# Designing a nanobody against a PadR-family regulator

How do you grip a surface that offers so little to hold? At this site on a PadR N-terminal domain-containing transcription regulator from the Terrabacteria group, the helices are rich in alanine, with charged side chains and a polar loop nearby. A binder has to cover small nonpolar groups while making up for any water it strips from the polar ones.

The target sequence: MARTMSEPTYFILAALLDGPSHGYGVIKLAEQESGGRVRLAVGTLYGALDRLAGAGLVELDREETVQGRPRRYYRITPAGREAVTAEAERMRQAARAVTRRISPRTAQA

The starting binder, a 115-residue nanobody: QLQLVESGGGLVQAGGSMRLSCAASRNVDFPIAGWHRQAPGKQRELVAKIYKKYPNYADSVKGRFTISRDNTKNTVYLQMNSLKVEDTAVYYCAAGDFDSPYGYWGQGTQVTVSS

Predicted complex (target, then binder):
């Protein structure tokens, strides 16, 4: 039985595909790209980032001080990029199983 | 019930080598797998983890230990070379998915490195 990536994890990794980002940037992009389905609290996000870093899928890119507070930037690793790409392909294949059956002519027009 | 089973532990002299194996009791494909260890009186620590062809190692074992998977046997291995007395610990196999990378644990296997 294969386990799939959760939607929050998918959009966290996806948010890092174009370069390093800090926690609030990831929260905003995950919400935007999920159509509002993924709304991460700050604590939940950093817990997920720690687990993903422990699994080798993301890593700390840099830390800087903004207005006297540390701001951590994370980047996706090659392993993380492969993981989210594989999940995207799984979802694409699942979607084609439906779309090729319900509106193939209209979709091509 | 799903169980992870370690094998390959035992006694080895310093400078020697040993290979640990970890298999699941059912054919379940875990994306994340790895090894942790716990020495007496110490906290459990990560030794190595692997996703597909992407291994990752604790600094204390880099260059000496190699983690690998055999997808045909659903088995994870830890090859330990140039063993030191400080590598003495109970070694635990762990596995899981992207949301819970260490959701399942084995019972552990003792590795003892003598000088």

Numbering runs sequentially along each chain and follows no antibody scheme. Nothing here comes from a measurement: structures and outcomes alike are computed.

All three of the nanobody's binding loops, CDR1, CDR2 and CDR3, reach the target. Each mutant carries binder swaps chosen by a script and is compared with the parent, the best design so far. Swaps carry forward only when the mutant beats its parent.

1. If we put alanine in place of Val28 and glutamine in place of Asp99, should we expect a better binder? Result: no, expect a large decline. Val28 in CDR1 only grazes target Met1, but Asp99 in CDR3 hydrogen-bonds to target Ser6 and Thr9 and, through its backbone, to target Arg51. The mutant has no reliable placement on the target. Longer, neutral glutamine may fit that network poorly, though the two effects cannot be separated.

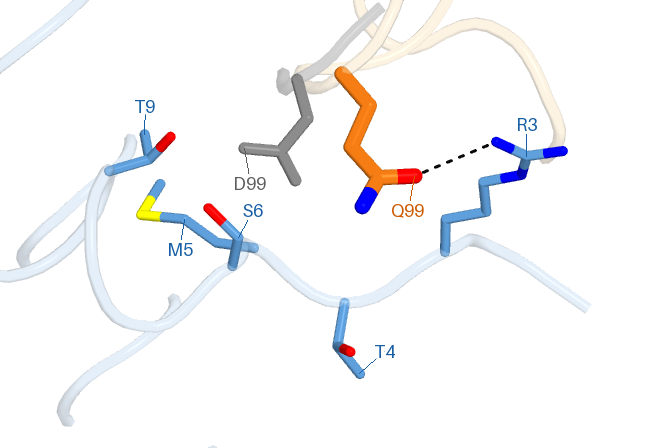
Glutamine in place of Asp99, with the old side chain gray, the new one orange, and target residues including Ser6 and Thr9 blue. These views use one predicted model apiece and draw its polar contacts as dashes; the discussion ignores those that don't recur across predictions.

2. Is it true that phenylalanine in place of Tyr51 and arginine in place of Lys52 would leave binding unaffected? Result: no, predicted binding drops. In the parent's CDR2, Tyr51 rests against target Ala79 and Ala83, and Lys52 forms a salt bridge with target Glu82. The swaps preserve ring and charge, yet the binding geometry becomes uncertain. The old contacts do not explain why.

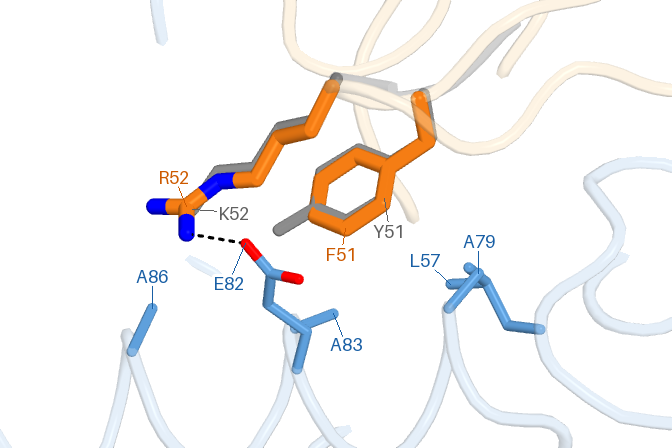
Phenylalanine in place of Tyr51 and arginine in place of Lys52, with target Ala79, Glu82 and Ala83.

3. With phenylalanine in place of Lys49 and leucine in place of Asp99, would the complex be more or less stable? Result: much less stable, by prediction. Lys49 in CDR2 lies along target Gly54 to Gly56 and hydrogen-bonds to the Gly54 backbone. Neither new side chain can hydrogen-bond, so losing that link and Asp99's polar grip may be why no convincing complex emerges.

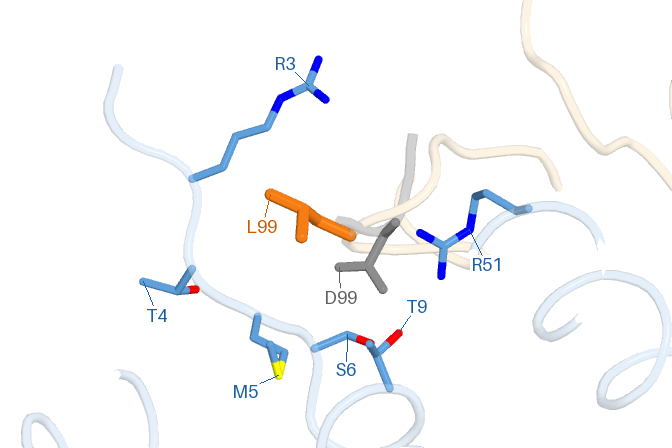
Leucine in place of Asp99, with target Ser6, Thr9 and Arg51.

4. Do tryptophan in place of Phe30 and proline in place of Tyr54 compromise binding relative to the parent? Result: yes, modelled binding suffers badly. Phe30 in CDR1 has no lasting target contact, whereas Tyr54 in CDR2 covers target Pro78, Ala79 and Glu82 and hydrogen-bonds to the glutamate. The mutant cannot be placed with confidence. Proline removes both the aromatic ring and the hydroxyl, and may also bend the loop.

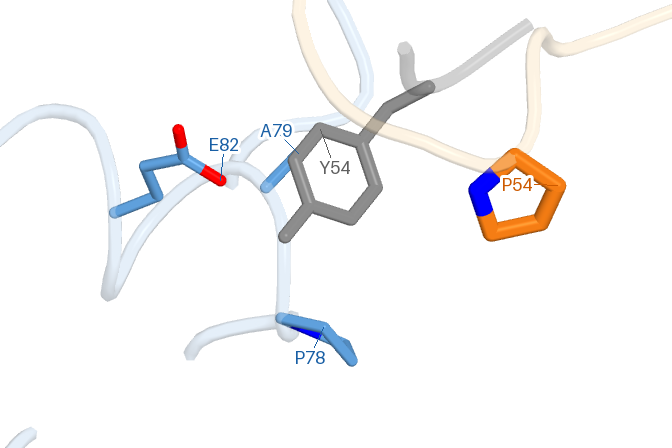
Proline in place of Tyr54, overlaid on the parent's pose, with target Pro78, Ala79 and Glu82.

5. Would threonine in place of Lys53 and tryptophan in place of Tyr102 help or hurt the interaction? Result: they are predicted to hurt. Lys53 in CDR2 just brushes target Glu82, and Tyr102 in CDR3 hydrogen-bonds to the backbone of target Gly54. The new contacts are uncertain, but a bulkier ring could disturb that bond, and threonine removes a positive charge near the glutamate.

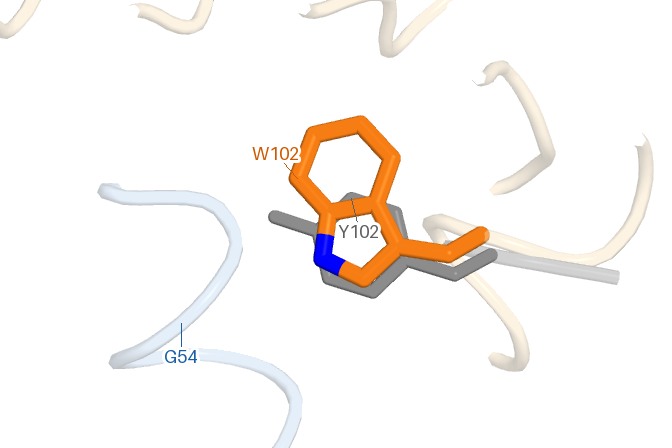
Tryptophan in place of Tyr102, with target Gly54.

6. Does the mutant with phenylalanine in place of Tyr51 and threonine in place of Asn56 bind more tightly than the parent? Result: no, computed binding is far weaker. Asn56 in CDR2 hardly reaches target Gly56, while Tyr51 sits on target Ala79 and Ala83. Both mutants lacking the Tyr51 hydroxyl have no clear binding geometry, which suggests that it matters, although neither tests it alone.

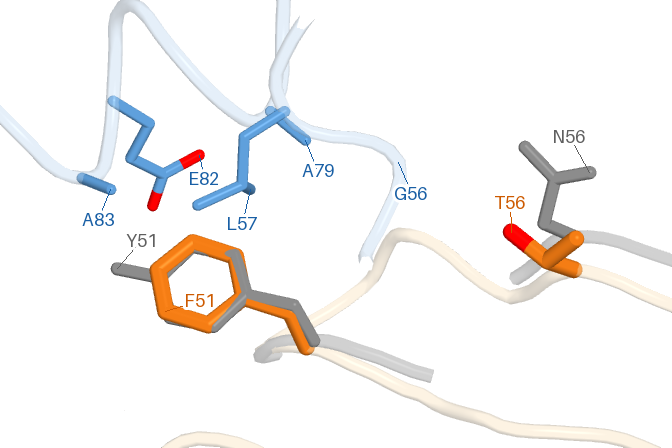
Phenylalanine in place of Tyr51 and threonine in place of Asn56, with target Gly56, Ala79 and Ala83.

7. If we put arginine in place of Lys52 and threonine in place of Pro55, should we expect a better binder? Result: yes, expect a large improvement. Arg52 keeps the close contact and salt bridge with target Glu82, and binder position 55 has no persistent contact before or after, so the contacts leave the gain unexplained. Arginine's broad charged group may pair better with glutamate, or losing proline may relax CDR2. Both swaps carry forward into the new parent.

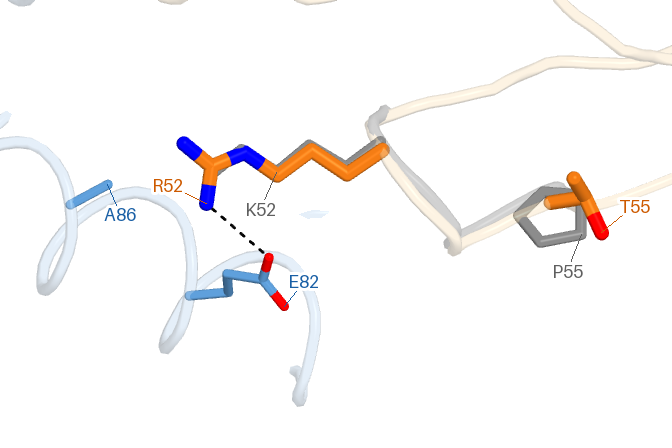
Arginine in place of Lys52 and threonine in place of Pro55, with target Glu82 and Ala86.

8. Is it true that glutamate in place of Asp97 and proline in place of Phe98 would leave binding unaffected? Result: no, predicted binding drops sharply. In CDR3, Asp97 leans on target Arg3, and Phe98 nestles against target Met5, Leu57 and Ala83. The mutant finds no dependable fit. Proline probably leaves that hydrophobic patch uncovered and may distort the backbone beside binder Asp99.

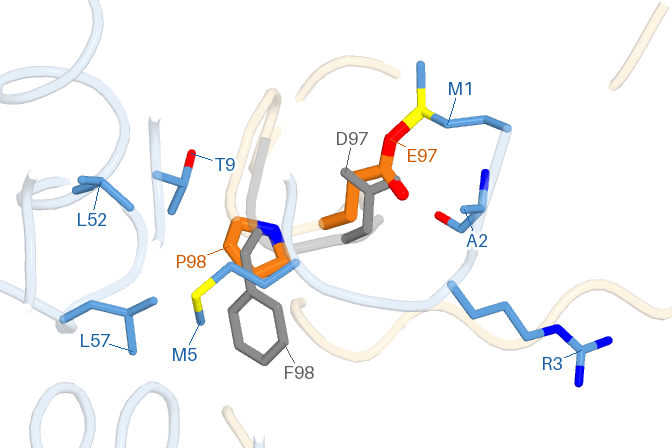
Proline in place of Phe98 and glutamate in place of Asp97, with target Arg3, Met5 and Leu57.

9. With tryptophan in place of Phe30 and glutamine in place of Asp97, would the complex be more or less stable? Result: less stable in the model. Neither ring at binder position 30 holds a contact. Where Asp97 presses against target Arg3, Gln97 only skims target Arg3 and Thr4. Losing a negative charge beside the arginine is a plausible cause.

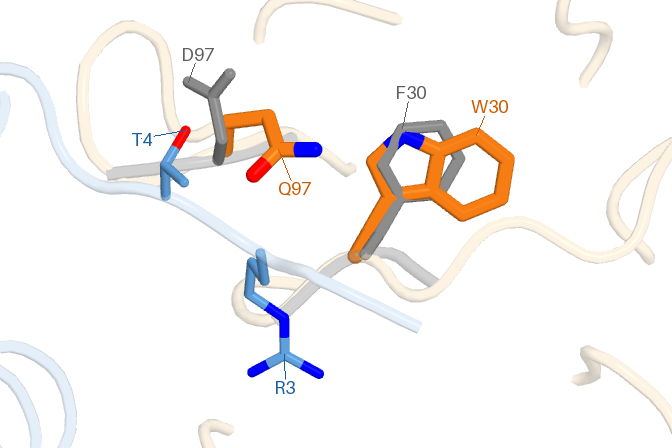
Glutamine in place of Asp97 and tryptophan in place of Phe30, with target Arg3 and Thr4.

10. Do phenylalanine in place of Tyr54 and arginine in place of Asp99 compromise binding? Result: yes, the predicted loss is large. Phenylalanine lacks the hydroxyl that Tyr54 offers target Glu82, and arginine brings a long, positive side chain to where a short, negative one meets target Ser6 and Thr9. With no trustworthy structure for the mutant complex, either could be responsible.

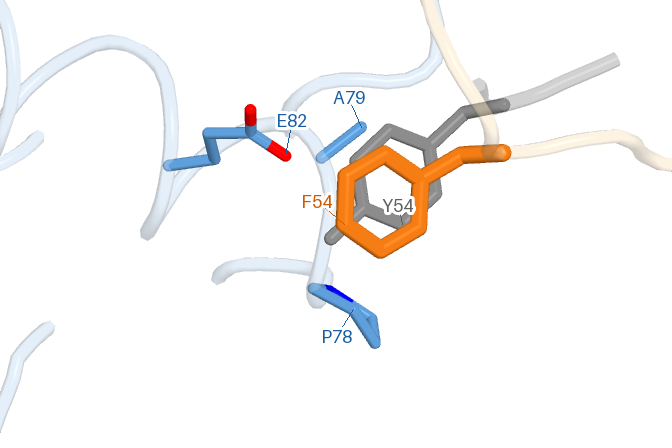
Phenylalanine in place of Tyr54, with target Pro78, Ala79 and Glu82.

11. Would proline in place of Val28 and valine in place of Ile32 help or hurt? Result: they are expected to hurt. Pro28 gives up a faint contact with target Arg3, while Val32 still sits against target Ala55, as isoleucine does. Such small differences explain little, though a shorter side chain may fit less snugly, or proline may reshape CDR1.

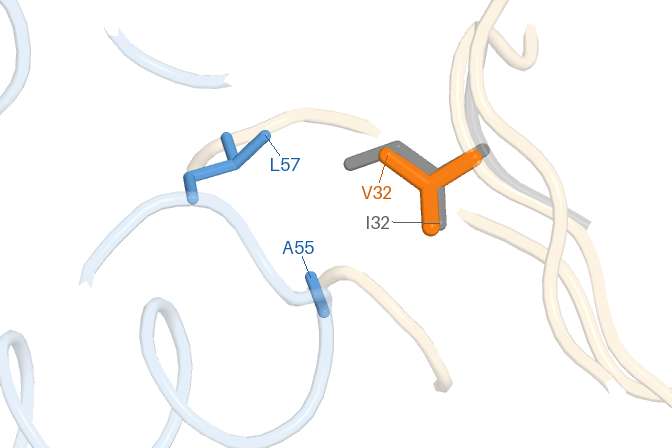
Valine in place of Ile32, with target Ala55 and Leu57.

12. Does the mutant with valine in place of Arg52 and glutamine in place of Asp99 bind more tightly? Result: no, modelled binding is much weaker. Valine cannot form the salt bridge to target Glu82, and glutamine alters the hydrogen-bonding partner of target Ser6 and Thr9. The mutant's placement is unresolved, perhaps because two polar anchors are disturbed at once.

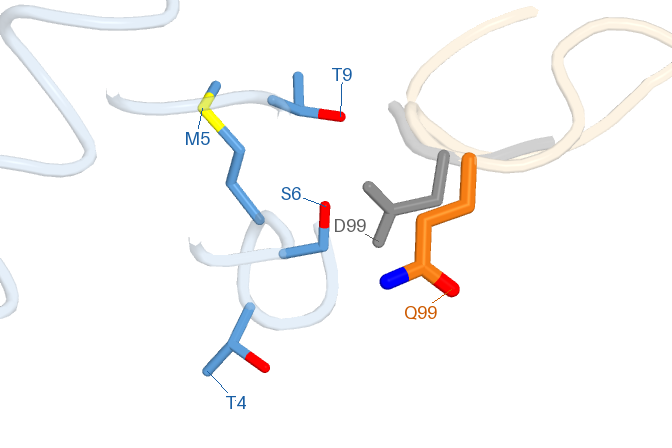
Glutamine in place of Asp99, with target Thr4, Met5, Ser6 and Thr9.

13. If we put tryptophan in place of Phe30 and histidine in place of Asp99, should we expect improvement? Result: no, expect a steep decline. Of the old residues, only Asp99 consistently engages the target, and the new contacts cannot be trusted. Histidine can hydrogen-bond, but like glutamine, leucine and arginine it lacks the compact carboxylate that target Ser6 and Thr9 seem to prefer.

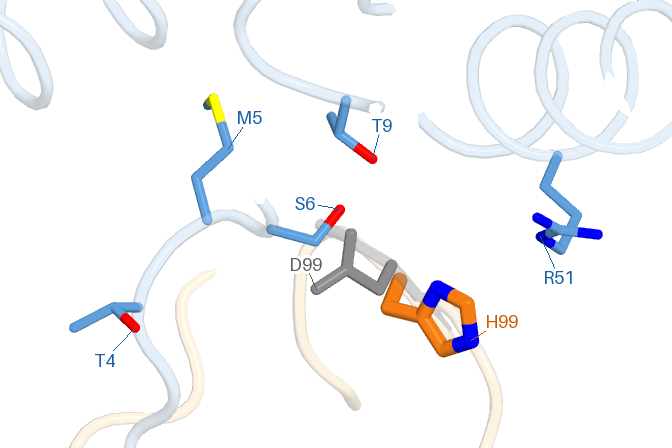
Histidine in place of Asp99, with target Ser6, Thr9 and Arg51.

14. Is it true that arginine in place of Tyr54 and tyrosine in place of Asp97 would leave binding unaffected? Result: no, computed binding falls a long way. Arginine could in principle pair with target Glu82, but no well-defined complex appears. The likely costs are losing the flat ring over target Pro78 and Ala79 and the acid beside target Arg3.

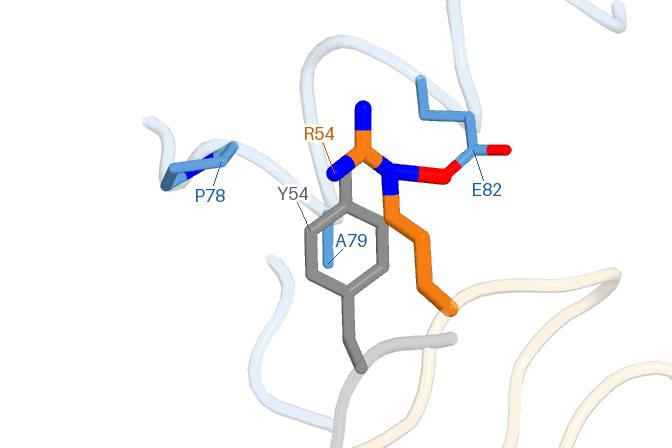
Arginine in place of Tyr54, with target Pro78, Ala79 and Glu82.

15. With tyrosine in place of Arg52 and glycine in place of Tyr102, would the complex be more or less stable? Result: it is predicted to be far less stable. In this parent, Tyr102 only lightly meets target Gly54 and Ala55, while Arg52 pairs with target Glu82. How the mutant sits is unclear, but tyrosine forfeits the charge pairing, and glycine may loosen CDR3.

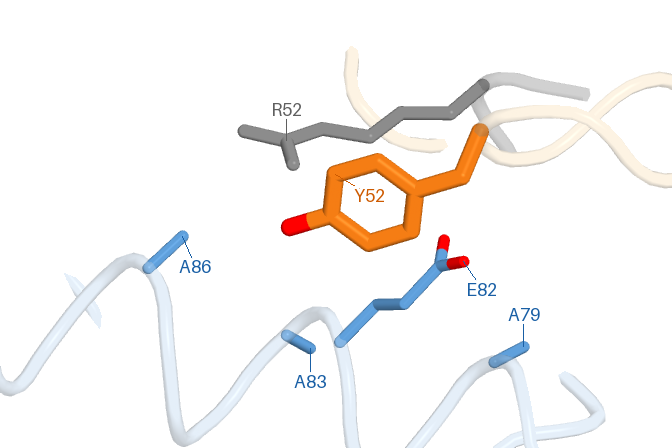
Tyrosine in place of Arg52, with target Ala79, Glu82, Ala83 and Ala86.

16. Do serine in place of Arg52 and aspartate in place of Lys53 compromise binding? Result: yes, predicted binding weakens. Ser52 hydrogen-bonds to target Glu82, but the salt bridge is gone, and Asp53 loses lysine's glancing contact with that residue. Elsewhere, binder Asp97 no longer rests against target Arg3. Trading two positive charges for a negative one probably makes CDR2 a poorer match for the glutamate.

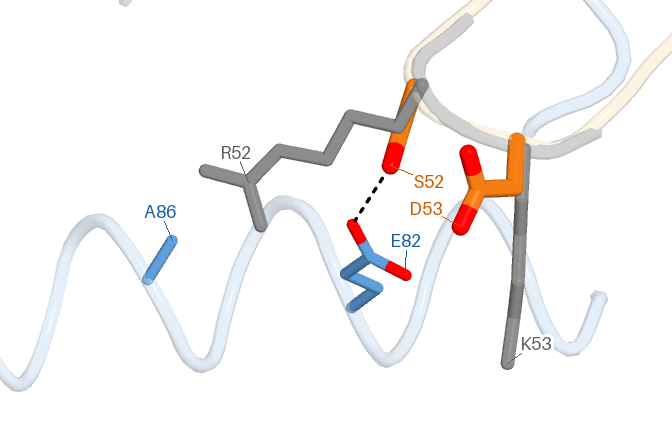
Serine in place of Arg52 and aspartate in place of Lys53, with target Glu82 and Ala86.

17. Would alanine in place of Ile32 and asparagine in place of Arg52 help or hurt? Result: in the model, they hurt a great deal. Alanine offers target Ala55 less nonpolar surface than isoleucine, and asparagine has neither arginine's reach nor its charge for target Glu82. Both losses may contribute to the mutant's lack of a settled position.

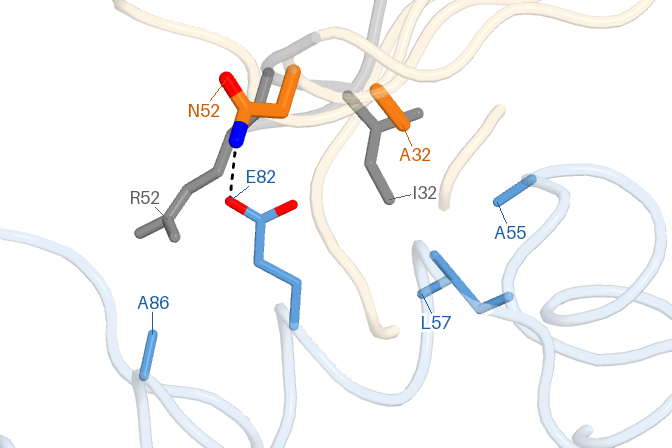
Asparagine in place of Arg52 and alanine in place of Ile32, with target Ala55 and Glu82.

18. Does the mutant with arginine in place of Tyr51 and glutamate in place of Tyr104 bind more tightly? Result: no, expected binding is far weaker. Tyr104 in CDR3 scarcely reaches target Arg3, while Tyr51 covers target Ala79 and Ala83. No reliable complex is predicted, possibly because those alanines offer nothing to offset a buried charge.

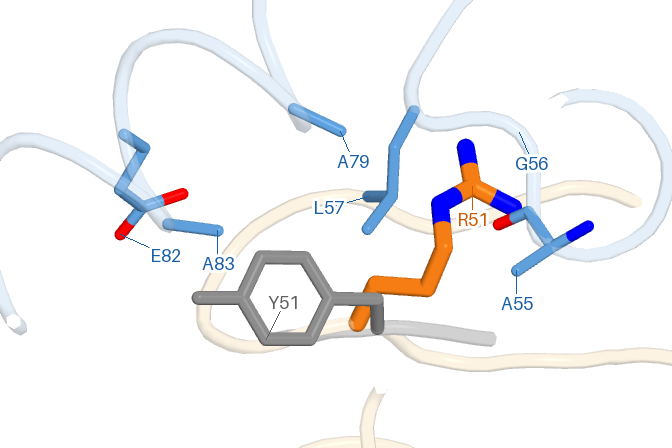
Arginine in place of Tyr51, with target Leu57, Ala79 and Ala83.

19. If we put glycine in place of Asn56 and tyrosine in place of Phe98, should we expect a better binder? Result: yes, improvement is expected. Tyr98 keeps the ring against target Met5, Leu57 and Ala83, and binder position 56 has no lasting contact either way. Binder Tyr102 settles against target Gly54 and Ala55, while binder Lys49 gains contact with target Gly56 but loses its hydrogen bond to target Gly54. A subtle reseating may explain the gain, which cannot be assigned to either swap. Both carry forward.

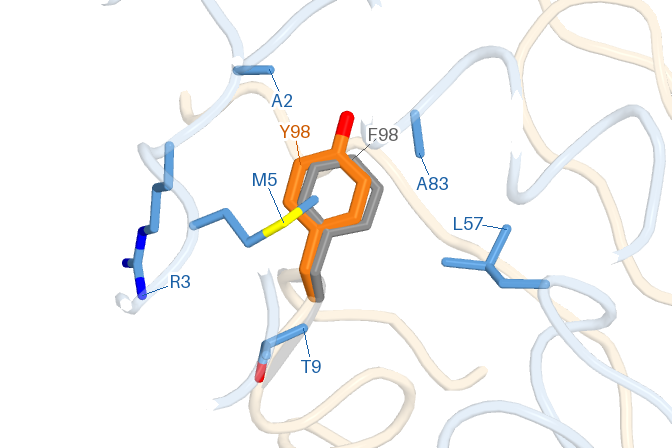
Tyrosine in place of Phe98, with target Met5, Leu57 and Ala83.

The best design overall is mutant 19, which differs from the start by Arg52, Thr55, Gly56 and Tyr98. It is predicted to be far better than the starting nanobody, with moderate confidence in the modelled interface.

Its sequence: QLQLVESGGGLVQAGGSMRLSCAASRNVDFPIAGWHRQAPGKQRELVAKIYRKYTGYADSVKGRFTISRDNTKNTVYLQMNSLKVEDTAVYYCAAGDYDSPYGYWGQGTQVTVSS

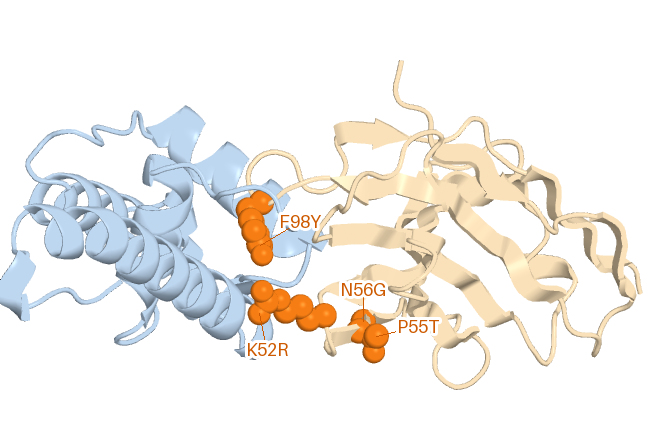
The whole final complex, with the target pale blue, the binder pale orange, and side chains that differ from the start as orange spheres.

So what does this target want from a binder? Because the swaps come in pairs, each preference is an inference. In CDR3, the predictions favor aspartate at 99 to hydrogen-bond with target Ser6 and Thr9, and an aromatic ring at 98 against target Met5, Leu57 and Ala83. In CDR2, they favor tyrosine at 51 over target Leu57, Ala79 and Ala83, and a positive charge at 52 (arginine in the best design) for target Glu82. They also favor tyrosine at 54, which covers target Pro78 and Ala79 while hydrogen-bonding to that same glutamate. Binder Ile32, Lys49, Pro101 and Tyr102 complete the interface around target Ala55, and binder Asp97 seems worth keeping.

The predictions argue against replacing binder Asp99, removing the charge at 52, shrinking Ile32, or exchanging the contact rings for proline or arginine. Even phenylalanine at 51 or 54 appears only in mutants that lose ground. Both predicted gains pair a conservative swap at a contact with a change at a CDR2 position that has no steady hold on the target.